Design review of a minibinder against a Knr4/Smi1-like domain

The target was a Knr4/Smi1-like domain-containing protein, and the sequence used may represent a single domain of it.

Target sequence: MPLLNEIRTKIERDFHRQLPDIYFELLKFSNGFLFESGVVIYSPDEVFERNQTFEVQKYAEDYLAIGVDSGGISILIPFLGTGVFIVDQGSMDPNDMSKISDSLMNWFKAGCQI

The site combined helical residues, including Ile22, Glu25, Leu26, Lys28, Phe29's immediate surroundings, Met105, Phe108 and Lys109, with a loop running from Phe29 to Glu36. It offered several aromatic rings bordered by charges. The binder was a 73-residue minibinder that met this surface with its first two helices.

Starting binder sequence: HMTERERKLKQFNLMRDEFVSVMKEVKDMSPNSEQYKILMEFMPAFQKIMRKTLKSVATDEEIQKLIDEANAQ

This is the structural model for those sequences.
Amino acid sequence: MPLLNEIRTKIERDFHRQLPDIYFELLKFSNGFLFESGVVIYSPDEVFERNQTFEVQKYAEDYLAIGVDSGGISILIPFLGTGVFIVDQGSMDPNDMSKISDSLMNWFKAGCQI
Amino acid sequence: HMTERERKLKQFNLMRDEFVSVMKEVKDMSPNSEQYKILMEFMPAFQKIMRKTLKSVATDEEIQKLIDEANAQ
């Protein structure tokens, strides 16, 4: 599949909303790698299924889960606005979320650390 | 069964292939576009992560050689 535009169209259709431009640029570097921080960023093929399985939008309606760490911590970005957030994947409670970066770019530059 | 070094090299090679693909993509972009600016900010950060991937299983010289080969496209 050579074109990310087709993948973007499918993902945004599945989620029924636009996702941030910066996220799709990050996905060009995401192929299920295990970063040294212990983080995996979901591939384009799995991000919707992962959000469905953990019922992310049911509990944290305004957030997209973009990855997970080795300890079961979900990594999320808002559909609108900026910032990177974490929550225990088993709870997915927005009241338990912590902001760990002001932006996806800054989080990535810091080495995808939690 | 795969050794830790073999596993990390496999990860590095996947990262390298994506880095090279992005390098080819940005060559055709306007430097004034937002997409270009975002990718040019991500690329050095991603290369740093590529280096870290091999840190425990390769020498700094070996890592630099692999990075130079990736940059040469």

All structures and outcomes here were computed, and no affinity was measured. Each variant was made from the running best and compared with it.

The first variant was M15N/M29T/L39Y. The binder's Met15, in helix 1, had rested on target Phe33, its loop residue Met29 had grazed Lys28, and its Leu39, in helix 2, had lain against Glu25 and Phe29. The variant ranked far worse. It yielded no reliable bound structure, so its contacts could not be read. A polar group beside Phe33 or a bulky ring at position 39 may have been responsible.

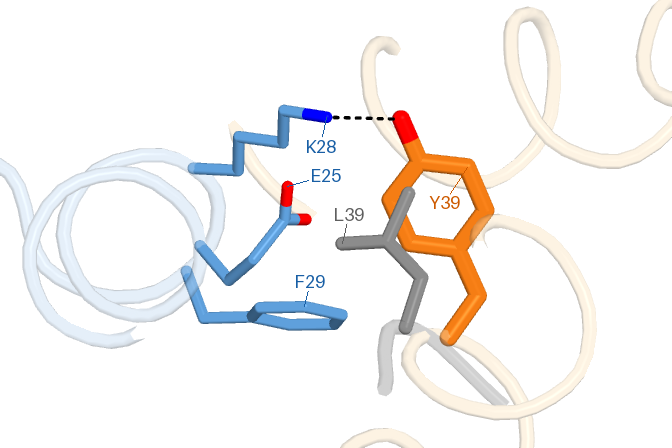
Binder mutation L39Y is shown with target Glu25, Lys28 and Phe29, with the old side chain gray, the new one orange and target residues blue. In every panel, a dashed line is a polar contact in that particular model; the discussion ignores those that don't recur across predictions.

E18P replaced a helix 1 glutamate that had hydrogen-bonded to target Asn31 and leaned on Phe33. It came out ahead in the prediction and became the running best. Pro18 sat against target Phe29. Proline often disturbs a helix, but here removing a charge from an aromatic neighborhood may have outweighed both that cost and the lost hydrogen bond.

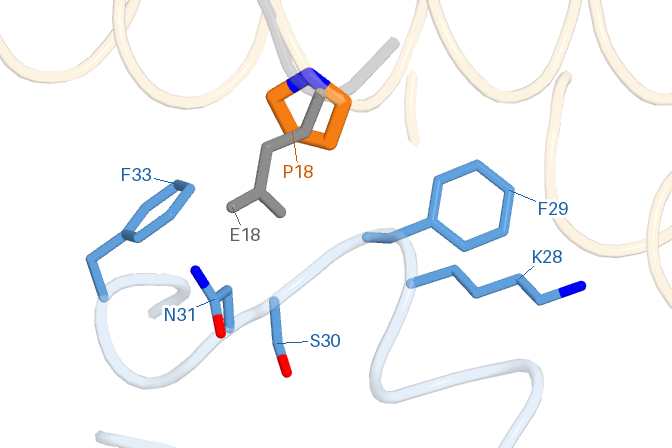
Binder mutation E18P is shown with target Lys28, Phe29, Ser30, Asn31 and Phe33.

In Q11N/F42M/I67M, the binder's Gln11 in helix 1 had only brushed target Phe33, and Ile67 in helix 3 had no lasting contact. Phe42 in helix 2 had filled a pocket of target Ile22, Glu25, Leu26, Phe29, Met105 and Phe108. The variant outperformed the running best in silico and was carried forward. Asn11 lay against target Phe33 and Leu34 and hydrogen-bonded to the Leu34 backbone, while Met42 kept the same pocket partners and Met67 stayed off the interface. Binder Leu39 and Met43 lost touch with Phe29. The new loop contact and a more flexible pocket residue were both plausible contributors.

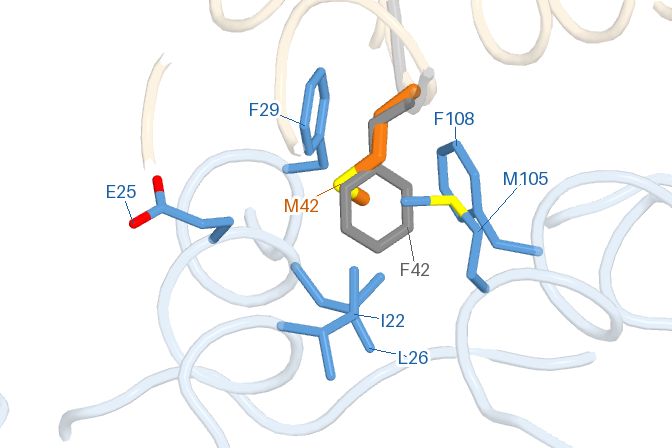
Binder mutation F42M is shown with target Ile22, Glu25, Leu26, Phe29, Met105 and Phe108.

Next came K8R/L14Y/L39F. In binder helix 1, Lys8 had formed a salt bridge with target Glu36, and Leu14 had covered Phe33 and made a backbone hydrogen bond to Asn31. Binder Leu39 had touched target Glu25. This combination was predicted to weaken binding greatly. Arg8 scarcely reached Glu36, and Tyr14 kept the hydrogen bond but left Phe33. Phe39 added contact with target Lys28 and Phe29, yet binder contacts elsewhere disappeared, suggesting that the larger side chains disturbed the fit.

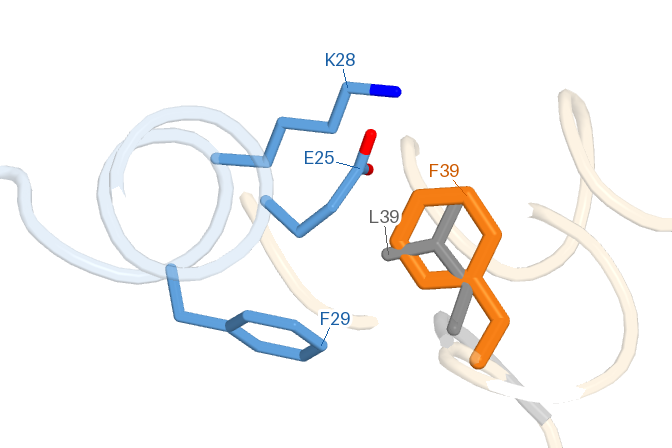
Binder mutation L39F is shown with target Glu25, Lys28 and Phe29.

L14H/P18S/I38L changed binder Leu14 again, along with Pro18, by then against target Phe29 and Asn31, and Ile38 of helix 2, against Asp21, Ile22 and Glu25. The prediction was essentially unchanged, and the running best stood. His14 only skimmed the target loop, Ser18 still met Phe29, and Leu38 kept the isoleucine's partners. Binder Leu39 and Met43 regained Phe29, perhaps offsetting the losses. Proline did not appear to be uniquely suited to position 18.

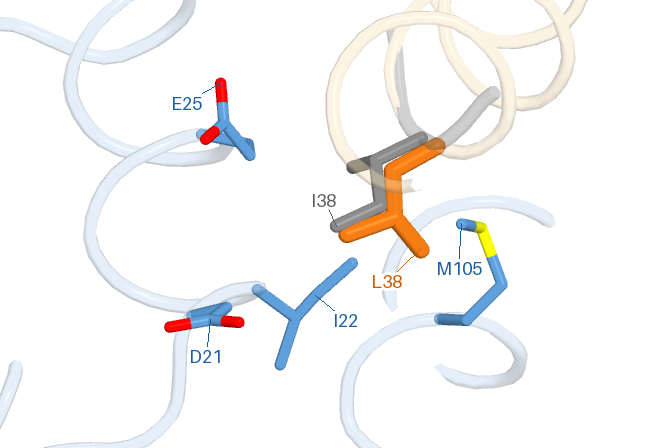
Binder mutation I38L is shown with target Asp21, Ile22, Glu25 and Met105.

E25S removed the binder's own Glu25, in helix 1, which had formed a salt bridge with target Lys28. It ranked about the same and was not adopted. Ser25 made no persistent contact, so the bridge seemed to contribute little, as is common for ion pairs that compete with water.

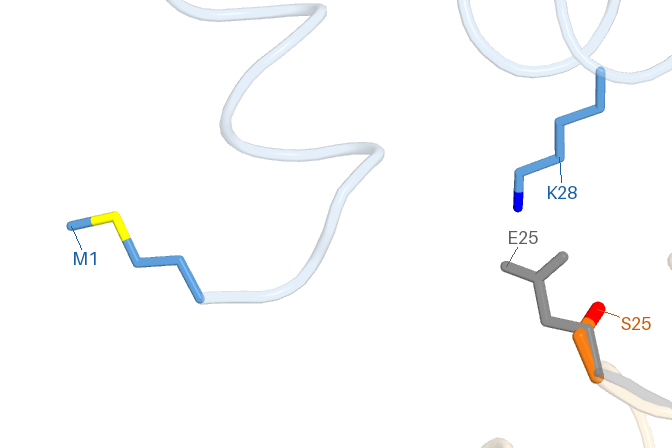
Binder mutation E25S is shown with target Met1 and Lys28.

V22K/M29W altered binder Val22, which had nestled against target Lys28 and Phe29 from helix 1, and binder Met29, which had reached target Met1. The pair fell far behind in the prediction. Lys22 formed a salt bridge with target Glu25 but also brought its charge close to Lys28, and Trp29 made only glancing contact with Glu25. Binder Asn11 lost its hold on Leu34. Charge repulsion was a possible cause, though the tryptophan could have shared the blame.

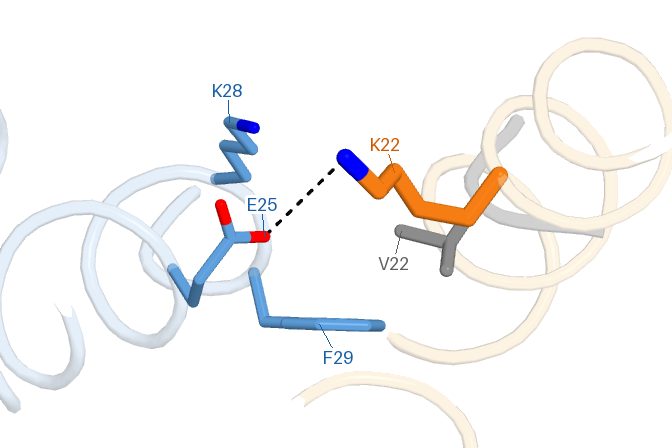
Binder mutation V22K is shown with target Glu25, Lys28 and Phe29.

K8Q/P18K/M42I involved the binder's salt bridge to target Glu36, its proline beside Phe29 and Asn31, and its pocket methionine. The variant underperformed in silico. Gln8 no longer engaged the target, whereas Lys18 and Ile42 retained their predecessors' partners. Binder Asn11 came away from Phe33 and Leu34, so a loosened grip on the target loop may have explained the decline.

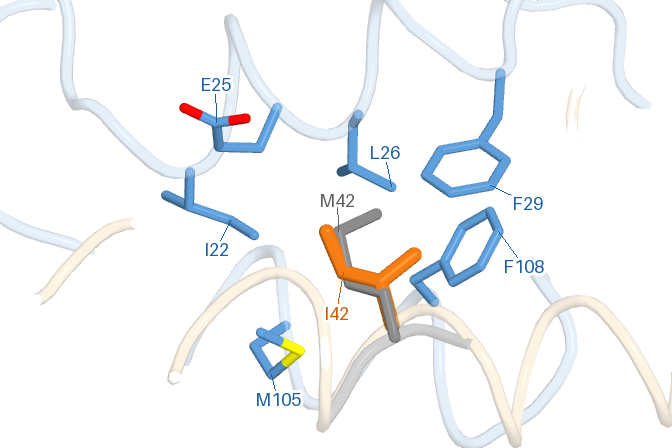
Binder mutation M42I is shown with target Ile22, Glu25, Leu26, Phe29, Met105 and Phe108.

E41D/A45N changed neighboring turns of binder helix 2. Glu41 had lain along target Met105 and Lys109, pairing with the lysine's charge, and Ala45 had sat against Phe108 and Lys109. These mutations were expected to hurt considerably. Asp41 kept the salt bridge but lost the packing against Lys109, and Asn45 added a hydrogen bond to the Phe108 backbone. Binder Ile49 lost target Gly111. A larger, polar residue in the alanine's place may have pushed the helix outward, although the shorter acid could also have mattered.

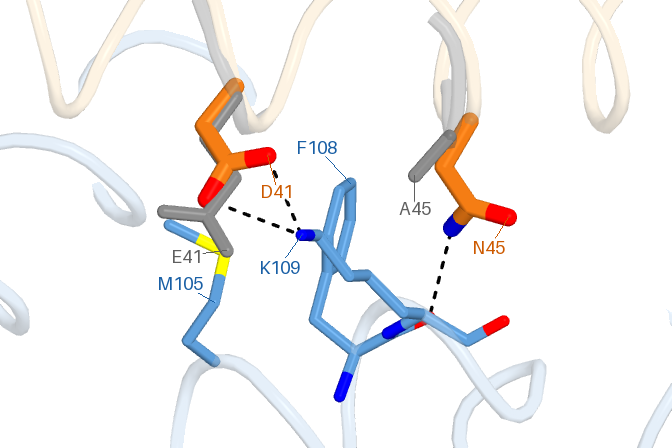
Binder mutations E41D and A45N are shown with target Met105, Phe108 and Lys109.

D60E/K65A concerned helix 3 of the binder, where neither residue had regularly touched the target. The variant finished level with the running best and was set aside. Both replacements also remained outside the interface, consistent with the unchanged result.

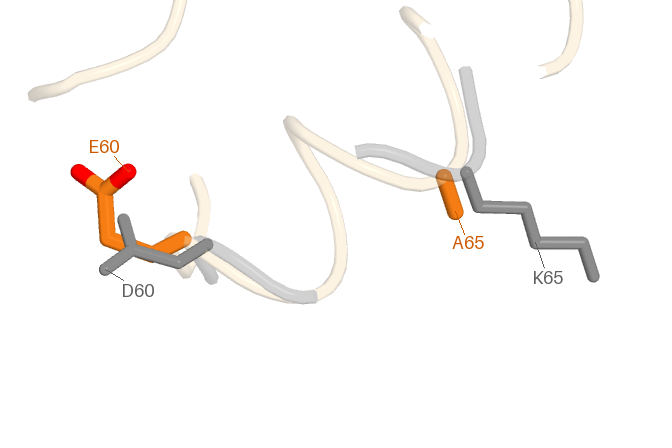
Binder mutations D60E and K65A are shown, with no target residue near enough to be drawn.

N11S/E25V replaced the binder asparagine that had engaged target Phe33 and Leu34, and the glutamate paired with Lys28. The variant ranked worse. Ser11 made only marginal contact with Leu34, without the hydrogen bond, and Val25 did not engage the target. Since the Lys28 bridge had already been removed without penalty, the short serine was the likelier cause, though valine was not tested alone.

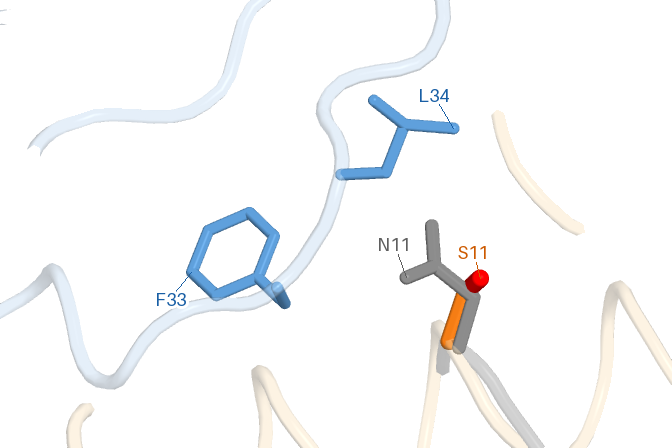
Binder mutation N11S is shown with target Phe33 and Leu34.

R16K/E34R changed binder residues in helices 1 and 2, respectively, neither of which had held any consistent target contact. The pair was predicted to strengthen binding and became the running best. Lys16 remained uninvolved, while Arg34 lay against target Asp21 and formed a salt bridge with it. Binder Val22 lost Phe29. Exchanging an acid for a base near Asp21 was the most plausible source of the gain, although it was not isolated.

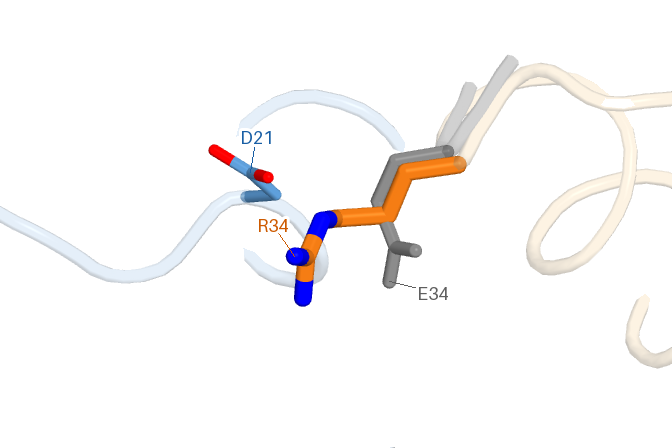
Binder mutation E34R is shown with target Asp21.

N11Q/M42L returned to binder Asn11, on target Phe33 and Leu34, and Met42, in the hydrophobic pocket. It came out behind in the prediction. Gln11 kept the hydrogen bond to the Leu34 backbone but not the close packing, and Leu42 no longer reached target Leu26. Either an overlong amide or a branched pocket residue with less reach could have accounted for the loss.

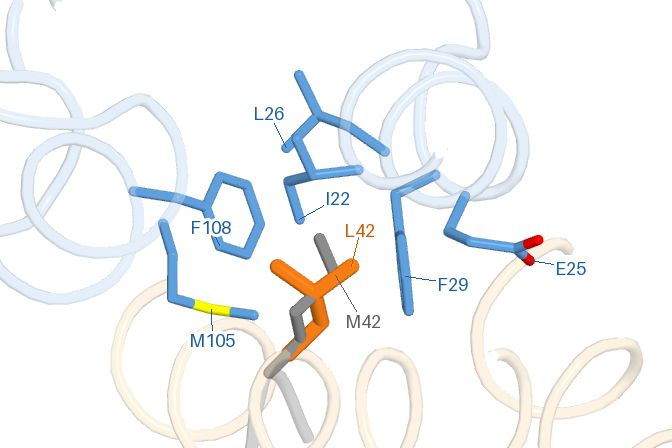
Binder mutation M42L is shown with target Ile22, Glu25, Leu26, Phe29, Met105 and Phe108.

R34E/Q35Y replaced the binder arginine paired with target Asp21 and the adjacent Gln35, which had touched and hydrogen-bonded to target Glu25. This variant underperformed the running best in silico. Glu34 hardly contacted Asp21, and Tyr35 lay against Asp21 and Glu25 without a hydrogen bond. The result suggested that this acidic patch preferred polar partners of complementary charge or bonding to added aromatic surface.

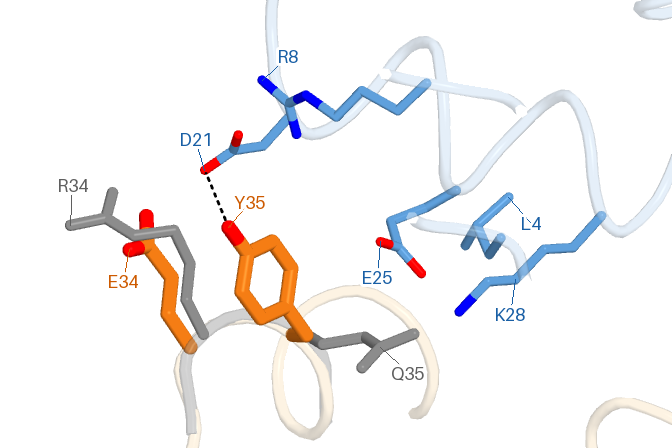
Binder mutations R34E and Q35Y are shown with target Leu4, Arg8, Asp21, Glu25 and Lys28.

Q35R/E41Y changed the binder's hydrogen-bond partner for target Glu25 and its salt-bridge partner for Lys109. The variant ranked much worse. Arg35 paired with Glu25 but approached the like charge of target Lys28, and Tyr41 lay on Met105 and Lys109 with no ion pair. Binder Ile38 also lost Asp21 and Ile22. Repulsion, the missing bridge and a shifted helix were all possible causes.

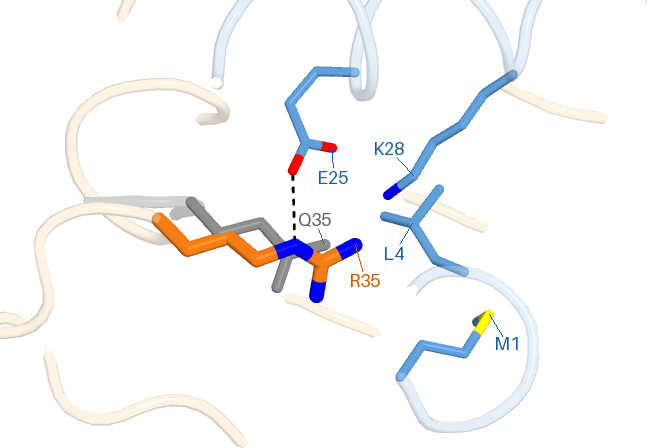
Binder mutation Q35R is shown with target Met1, Leu4, Glu25 and Lys28.

N11K changed only the binder asparagine that had rested on target Phe33 and Leu34 and bonded to the loop backbone. It was predicted to weaken binding. Lys11 traded those contacts for a salt bridge with target Glu36, while binder Leu14 lost Asn31 and Phe33, and Met42 lost Ile22. This single mutation gave the clearest evidence that close contact with the loop was worth more here than another ion pair.

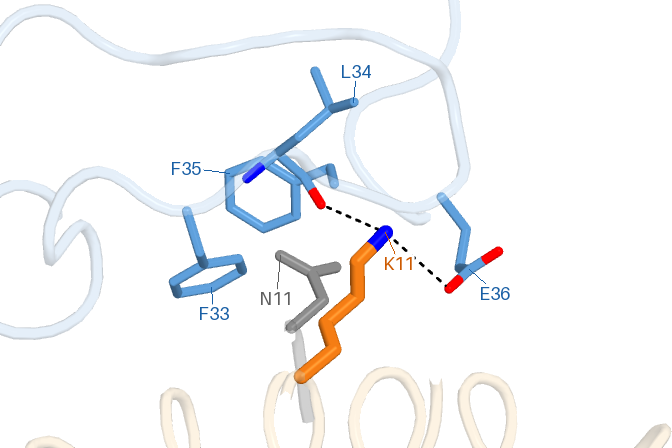
Binder mutation N11K is shown with target Phe33, Phe35, Glu36 and Leu34.

L14V/M15L altered binder residues that had both covered target Phe33, with Leu14 also making a backbone hydrogen bond to Asn31. The mutations were expected to hurt substantially. Both new residues still touched Phe33, but the Asn31 bond vanished, as did the binder's Asn11 bond to Leu34 and its Phe46 contact with Phe33. Although chemically conservative, the shorter, branched side chains may have changed how helix 1 sat on the loop.

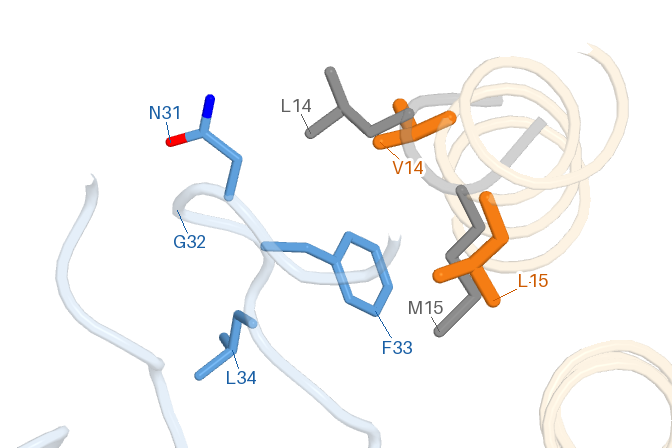
Binder mutations L14V and M15L are shown with target Asn31, Gly32, Phe33 and Leu34.

The overall best design therefore carried Q11N/R16K/E18P/E34R/F42M/I67M. It ranked far better than the start, and its interface was predicted with confidence.

Final binder sequence: HMTERERKLKNFNLMKDPFVSVMKEVKDMSPNSRQYKILMEMMPAFQKIMRKTLKSVATDEEIQKLMDEANAQ

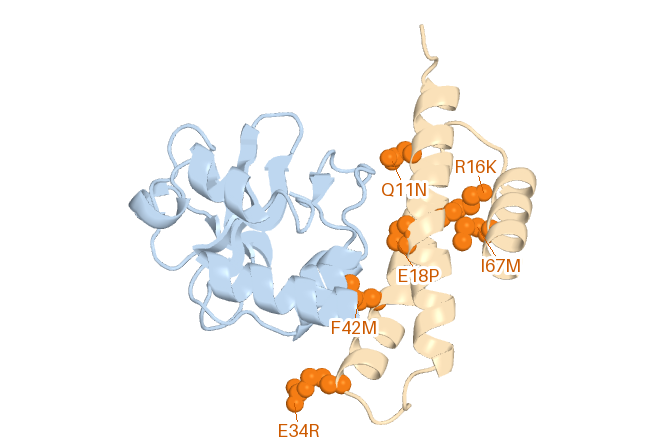
The final complex is shown with the target pale blue, the binder pale orange and the side chains that differ from the start as orange spheres.

The predictions favored a hydrophobic center on binder helix 2, with Met42 in the pocket containing target Leu26, Ile38 against Ile22, a small Ala45 against Phe108, Phe46 among the target's aromatic rings and Ile49 against Phe35. On helix 1, they favored Asn11 at the Leu34 backbone, Leu14 and Met15 over Phe33, and a compact, uncharged residue at position 18. At the edges, they favored binder Arg34 opposite Asp21, Gln35 opposite Glu25, Glu41 opposite Lys109 and Lys8 opposite Glu36, while the bridge to Lys28 appeared dispensable.

The predictions disfavored lysine at binder position 11, as well as variants with positive charges near target Lys28, aromatic rings at position 39, branched residues at 42 or a larger polar residue at 45. Apart from the lysine, these were tested only alongside other mutations and remained inferences. A new salt bridge or hydrogen bond was not enough when the surrounding fit suffered.